# Side-chain replacements in an antibody Fv against a Streptomyces hydrolase

Our target is an MBL fold metallo-hydrolase from Streptomyces.

Target sequence: MAVRLTLVSGERTGMVSLWESGAASLLFIDTGTEHTWQDDLVLTSEHDLPRILVPLVKLVEAAADGR

Starting Fv, numbered sequentially along each chain: VH: EVQLVESGGGLVQPGGSLRLSCAASGFTLSSFNMNWVRQAPGKGLEWVGEIFSFIISYTTHYAESVKGRFTISRDDSKNSLYLQMNSLKTEDTAVYYCARDHGEGPGASEDLYRTAPWGQGTTVTVSS VL: DIVMTQTPLSLSVTPGQPASISCKSSQSLLSGIGTNFLNWVLQKPGQSPQRLIYEASNRASGVPDRFSGSGSGTDFTLKISRVEAEDVGVYYCMQDYYGGTFGQGTKLEIK

Predicted structure:
């Protein structure tokens, strides 16, 4: 069972998929700059999720900083 | 004890280069986003740039005033943060601080994530 | 470019009295996950800066509960319920959503 959060702002998309095991998958896509990365990790604490979500939301929603 | 110590400041001529170091102790640097902040003599604080943890692919962002001239890096095996400054200008004269971002953490055992340490600063003077 | 505007720029307070500092952002700092990317930083005379408040309202470790932050979006406030002599210094609001930007600072003095 996986829960997925999708963040979209303009040409940027961020996704976090989280499984019951604590496994997580992150994906970032910026079609404007053609920059893409992804990462897989295991969350070991309930507080690990905010530590990855907060930076990801900055990248998706505010990576147009200086626009 | 959570601590950051900057070093590498000094006097340099315009157009020169300098590399600042920030040594971390009492916490694992790779787990945190890090910032450089500077303060020109008699002035307020100015954000220089950031580098994210390895989880967010070491993404970096810079203030427009330093973009293209400054590069932030980290060496997690040495628990250290660096600021490479090239093409220095007199307006880059400042005390430079490294600062750790914070995080939400449970209870007293997670005080590490609610602490947001700053170093004591290292002085860079760019002058003829 | 984001502009952070603090008012007042200078504040003289009798010990034991409250103080309030306003910070306005030219763009909303409220994210899609409900986090406000607004910090309050204090620099005491002759010292390195220290973070007081993160995410608009959360006190950093070791910060006394007489400090409180409030606000959302573009309007934020730092309050000190009872000013003490040790509170002297320059207070900055700082956004960290769009890279980073400090306000101009508010100098707090004891009257």

Nobody has measured binding here, so every structure and outcome we discuss is a computational prediction.

## Light-chain serine 31 to valine

We begin with light-chain serine 31 to valine, which is predicted to be strongly deleterious. In CDR-L1, Ser31 rests against target Val57. With valine, the antibody has no reliable placement on the target. Perhaps a branched side chain crowds this spot. The starting design remains our baseline.

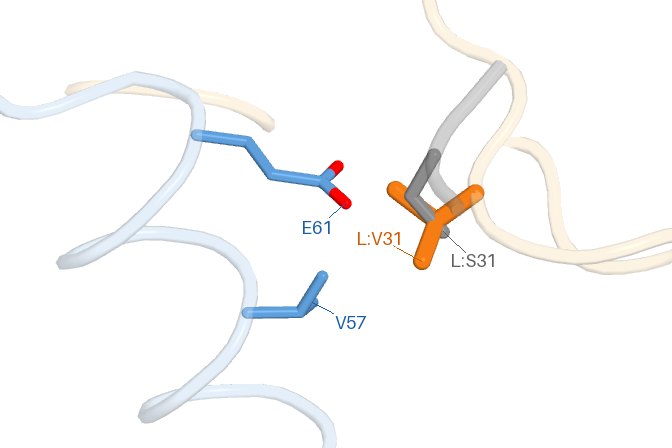
Light-chain serine 31 to valine, overlaid on the baseline pose, with the old side chain gray, the new one orange, and target Val57 and Glu61 blue. In every panel, a dashed line is a polar contact in that particular model; the text follows the consensus of the predictions, so the two can differ.

## Light-chain glutamine 27 to tyrosine

Changing light-chain glutamine 27 to tyrosine is predicted to be neutral. This CDR-L1 glutamine has no lasting contact with the target, whereas tyrosine reaches target Arg67. Heavy-chain Glu104 also meets target Arg51. Extra contact alone evidently need not help, and we keep glutamine.

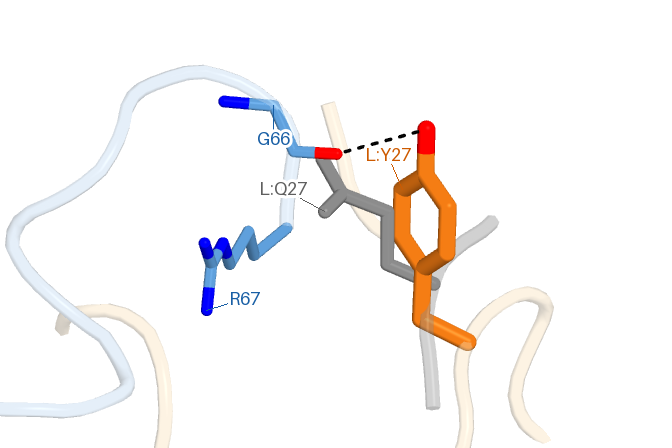
Light-chain glutamine 27 to tyrosine, with target Gly66 and Arg67.

## Heavy-chain asparagine 33 to glycine

With heavy-chain asparagine 33 to glycine, predicted affinity increases. The asparagine, in CDR-H1, only grazes target Pro55, and glycine makes no consistent contact. Elsewhere, though, heavy-chain Pro106 now meets target Asp48, so removing the side chain may give CDR-H3 room to settle. This variant becomes the baseline.

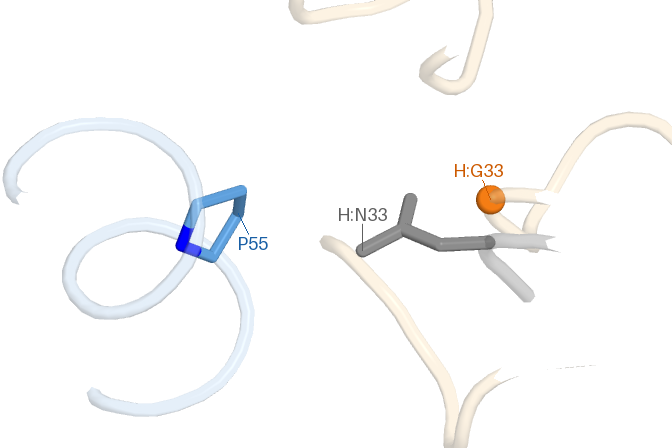
Heavy-chain asparagine 33 to glycine, with target Pro55.

## Light-chain tyrosine 97 to phenylalanine

Next comes light-chain tyrosine 97 to phenylalanine, and predicted affinity decreases sharply. In CDR-L3, Tyr97 lies against target Lys58, Glu61 and Ala62 and hydrogen-bonds to that glutamate. The variant yields no dependable complex. A wholly nonpolar ring may suit these charged neighbours poorly, though we cannot conclude that the hydrogen bond itself is required. Tyrosine stays.

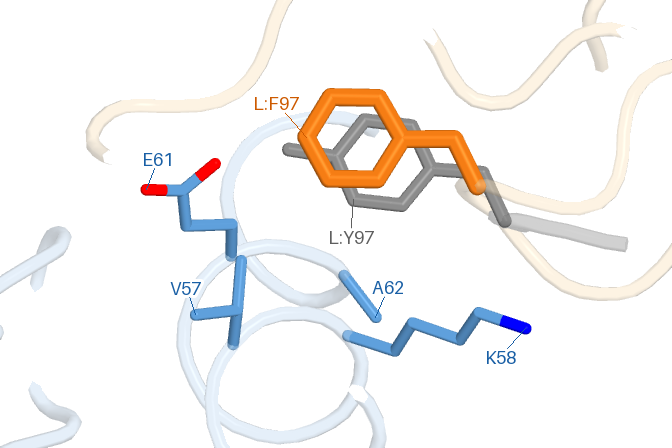
Light-chain tyrosine 97 to phenylalanine, with target Val57, Lys58, Glu61 and Ala62.

## Light-chain glutamate 55 to arginine

The variant taking light-chain glutamate 55 to arginine is predicted to bind more weakly. Either side chain only brushes target Val54 from CDR-L2, so local contacts do not explain the cost of reversing the charge. Heavy-chain Pro106 does lose target Asp48, suggesting an indirect effect. We keep glutamate.

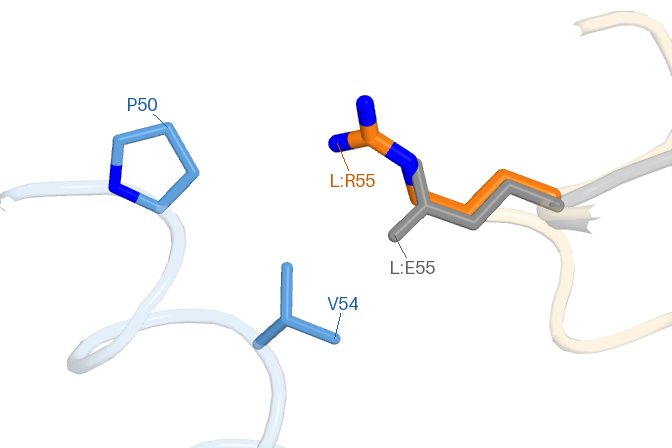
Light-chain glutamate 55 to arginine, with target Pro50 and Val54.

## Heavy-chain isoleucine 56 to phenylalanine

Heavy-chain isoleucine 56 to phenylalanine is predicted to be beneficial. From CDR-H2, isoleucine touches target Trp37 and Pro55. Phenylalanine keeps both and adds target Leu26, Ile52, Leu56 and Leu59. The larger ring appears to fill a hydrophobic pocket between the target's strands and helix more completely. We carry it into the baseline.

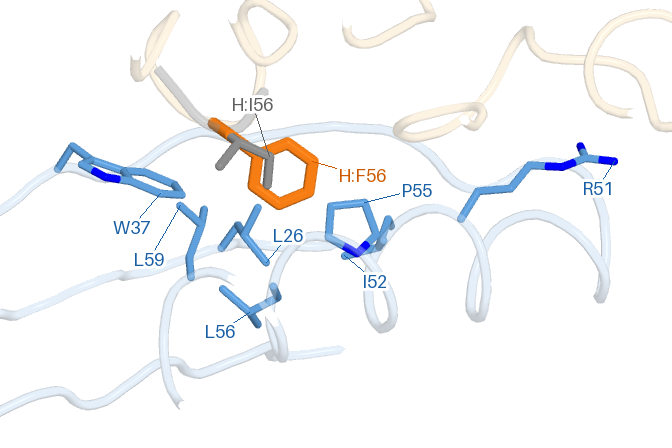
Heavy-chain isoleucine 56 to phenylalanine, with target residues including Leu26, Trp37, Ile52, Pro55, Leu56 and Leu59.

## Heavy-chain alanine 108 to tyrosine and glutamate 110 to glutamine

Now we pair heavy-chain alanine 108 to tyrosine with glutamate 110 to glutamine, and predicted affinity hardly moves. In CDR-H3, Tyr108 keeps alanine's backbone hydrogen bond to target Arg51 and adds packing against it. Gln110 trades glutamate's salt bridge with that arginine for a hydrogen bond and touches target His47. Gains and losses may cancel, and neither replacement is kept.

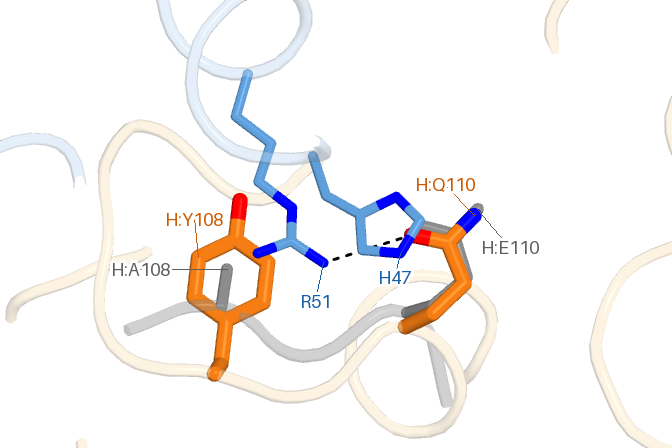
Heavy-chain alanine 108 to tyrosine and glutamate 110 to glutamine, with target His47 and Arg51.

## Light-chain tyrosine 98 to glycine

For light-chain tyrosine 98 to glycine, the predicted effect is neutral. This CDR-L3 ring contacts target Ala62 and Arg67, while glycine merely skims the alanine. Light-chain Asp96 gains a salt bridge to target Lys58, and heavy-chain Lys67 loses one to target Asp65. The ring seems dispensable, but the baseline stands.

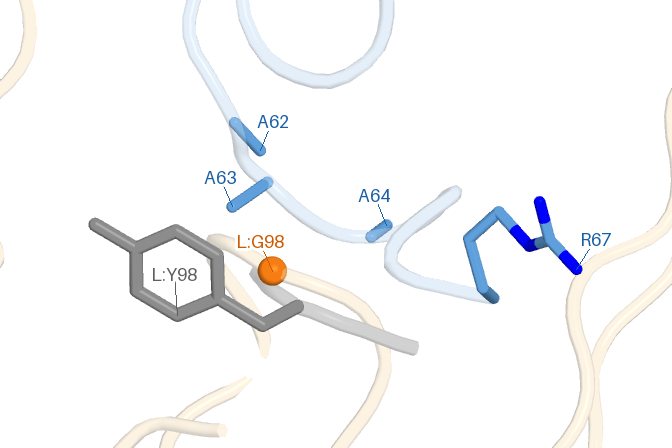
Light-chain tyrosine 98 to glycine, with target Ala62, Ala63, Ala64 and Arg67.

## Heavy-chain phenylalanine 54 to lysine and glutamate 104 to glycine

A variant combining heavy-chain phenylalanine 54 to lysine and glutamate 104 to glycine is predicted to bind more tightly. In CDR-H2, phenylalanine scarcely reaches target Asp39, whereas lysine forms a salt bridge with it. In CDR-H3, glutamate's packing against target Pro55 gives way to glycine's glancing contact with target Arg51. The new charge pair is a plausible contributor, but we cannot separate the replacements. Both enter the baseline.

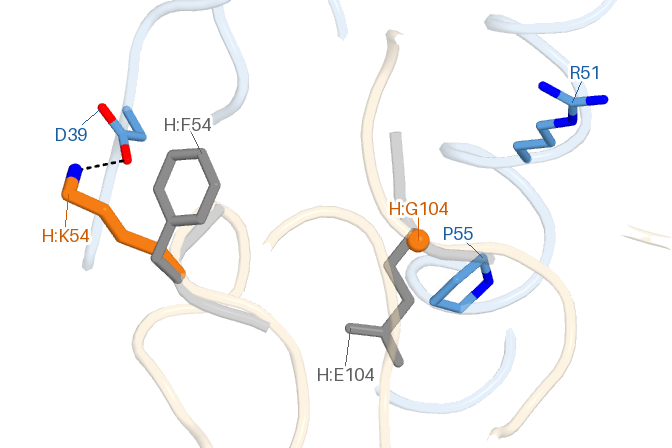
Heavy-chain phenylalanine 54 to lysine and glutamate 104 to glycine, with target Asp39, Arg51 and Pro55.

## Heavy-chain phenylalanine 52 to isoleucine

Predicted affinity decreases with heavy-chain phenylalanine 52 to isoleucine. The CDR-H2 ring covers target Pro55, Lys58 and Leu59, while isoleucine only just reaches the proline and leucine. Heavy-chain Lys54 also loses its salt bridge to target Asp39, and heavy-chain Pro106 leaves target Asp48. The broad ring may help seat both loops, and we retain it.

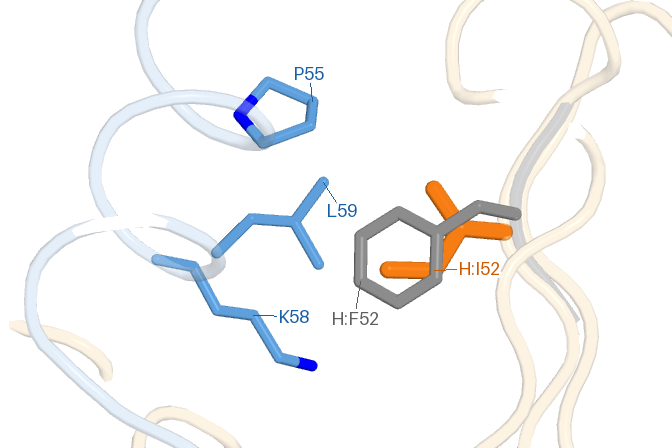
Heavy-chain phenylalanine 52 to isoleucine, with target Pro55, Lys58 and Leu59.

## Heavy-chain glycine 103 to glutamine and light-chain phenylalanine 37 to tyrosine

Together, heavy-chain glycine 103 to glutamine and light-chain phenylalanine 37 to tyrosine are predicted to be neutral. In CDR-H3, glycine grazes target Arg51, whereas glutamine leans on target Val54. In CDR-L1, tyrosine keeps the ring's contacts with target Val54 and Lys58 and hydrogen-bonds to that valine's backbone, but loses target Val57. Light-chain Ser31 and Ile33 also lose target Val57 and Val54, respectively. This looks like an even trade, and we adopt neither replacement.

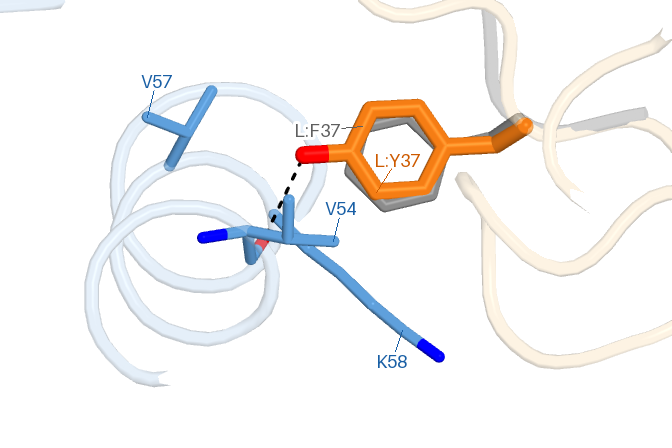
Light-chain phenylalanine 37 to tyrosine, with target Val54, Val57 and Lys58.

## Light-chain tyrosine 97 to tryptophan

Light-chain tyrosine 97 to tryptophan leaves predicted affinity about the same. Tryptophan preserves packing with target Lys58, Glu61 and Ala62 and adds target Val57, but lacks the hydrogen bond to the glutamate. That bond therefore seems replaceable, perhaps by extra surface that phenylalanine cannot supply. The baseline keeps tyrosine.

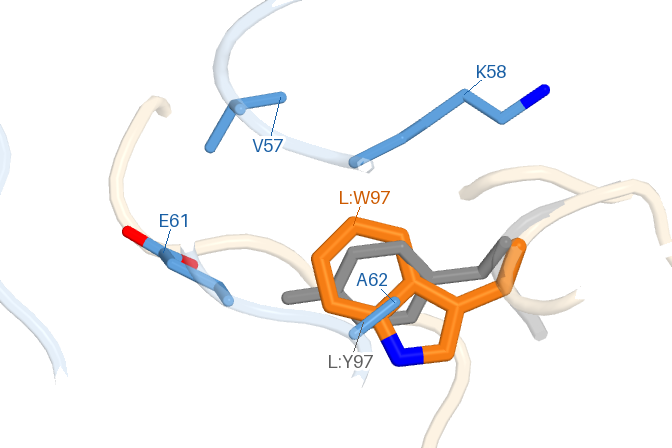
Light-chain tyrosine 97 to tryptophan, with target Val57, Lys58, Glu61 and Ala62.

## Heavy-chain alanine 108 to glycine and light-chain tyrosine 98 to arginine

With heavy-chain alanine 108 to glycine and light-chain tyrosine 98 to arginine, the antibody is predicted to bind far more weakly. In the baseline, the alanine's backbone hydrogen-bonds to target Arg51 and the tyrosine touches target Ala62. The variant gives no trustworthy arrangement to compare. Glycine might loosen CDR-H3, or arginine might fit poorly, but we cannot assign the blame. Both are dropped.

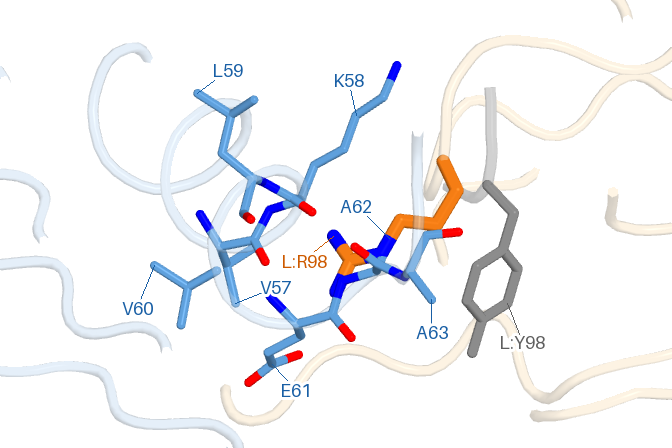
Light-chain tyrosine 98 to arginine, overlaid on the baseline pose, with target Val57 through Ala63.

## Light-chain glycine 32 to serine

Taking light-chain glycine 32 to serine makes little difference to predicted affinity. The CDR-L1 backbone still hydrogen-bonds to target Glu61, and the new hydroxyl bonds to it too, while heavy-chain Ile55 loses target Asp39. The added bond may only repay the cost of displacing water. Glycine stays.

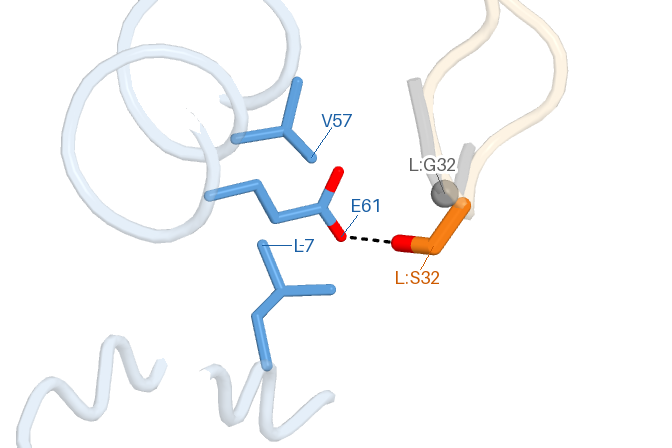
Light-chain glycine 32 to serine, with target Leu7, Val57 and Glu61.

## Light-chain tyrosine 98 to serine

The replacement of light-chain tyrosine 98 to serine is predicted to be neutral. Where tyrosine touches target Ala62, serine hydrogen-bonds to the backbone of target Ala63 and Ala64 and rests against the latter. Meanwhile, light-chain Tyr97 loses packing with target Lys58 and Ala62, and heavy-chain Ile55 with target Asp39. The contacts rearrange without apparent gain, so the baseline holds.

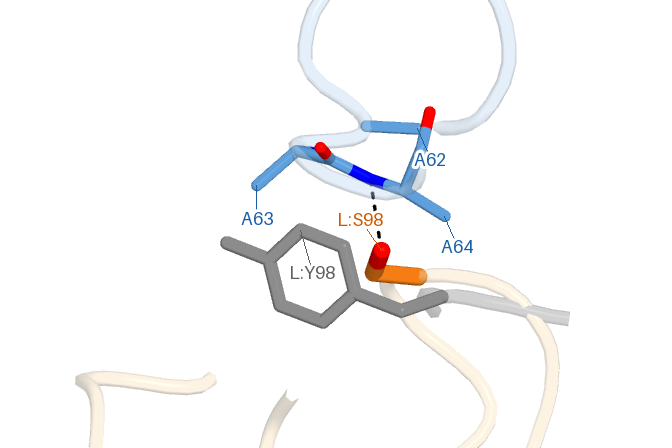
Light-chain tyrosine 98 to serine, with target Ala62, Ala63 and Ala64.

## Heavy-chain tyrosine 113 to arginine

When we change heavy-chain tyrosine 113 to arginine, predicted affinity is essentially unchanged. Both CDR-H3 side chains lie against target Arg51, although arginine brings like charges together and heavy-chain Ile55 loses target Asp39. The contacts do not explain why this is tolerated. We keep tyrosine.

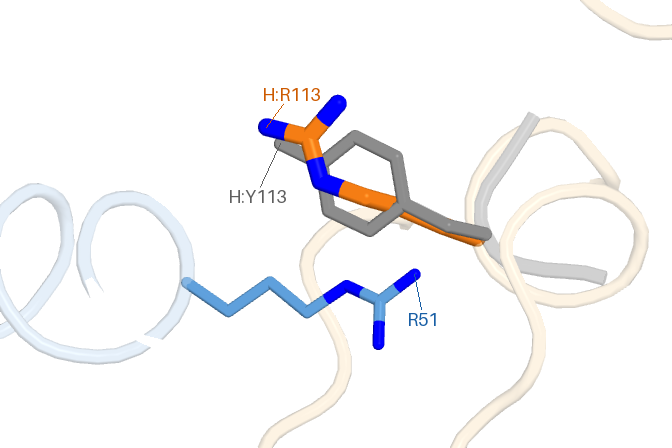
Heavy-chain tyrosine 113 to arginine, with target Arg51.

## The resulting design and what the target favors

The best design overall carries four heavy-chain replacements: asparagine 33 to glycine, phenylalanine 54 to lysine, isoleucine 56 to phenylalanine, and glutamate 104 to glycine. It is predicted to bind far more tightly than the start, with a confidently modelled interface.

Final sequence: VH: EVQLVESGGGLVQPGGSLRLSCAASGFTLSSFGMNWVRQAPGKGLEWVGEIFSKIFSYTTHYAESVKGRFTISRDDSKNSLYLQMNSLKTEDTAVYYCARDHGGGPGASEDLYRTAPWGQGTTVTVSS VL: DIVMTQTPLSLSVTPGQPASISCKSSQSLLSGIGTNFLNWVLQKPGQSPQRLIYEASNRASGVPDRFSGSGSGTDFTLKISRVEAEDVGVYYCMQDYYGGTFGQGTKLEIK

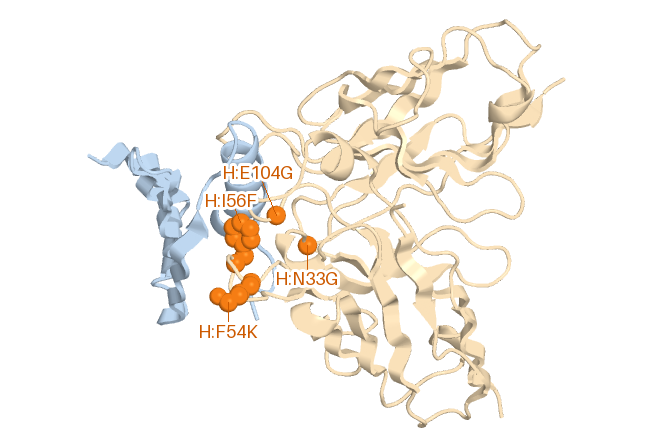
The whole final complex, with the target pale blue, the antibody pale orange, and side chains that differ from the start as orange spheres.

So what does this target want? The predictions favor aromatic rings in CDR-H2, with heavy-chain Phe56 in the hydrophobic pocket beside target Trp37 and heavy-chain Phe52 across target Pro55, Lys58 and Leu59. They also favor glycine at heavy-chain position 33, and heavy-chain Lys54 and Gly104 as a pair. Complementary charges surround this core: heavy-chain Lys54, Glu50, Glu110 and Lys67 meet target Asp39, Lys58, Arg51 and Asp65, respectively.

On the light chain, the predictions favor a small serine at position 31 and tyrosine or tryptophan at 97, while Ile33 and Phe37 cover the target's helical Val54 and Val57. Light-chain position 98 tolerates glycine or serine, and extra hydrogen bonds around the edge bring no clear predicted gain.

The predictions argue against isoleucine at heavy-chain 52, and against valine at 31, arginine at 55 or phenylalanine at 97 in the light chain. They also disfavor combining heavy-chain Gly108 with light-chain Arg98.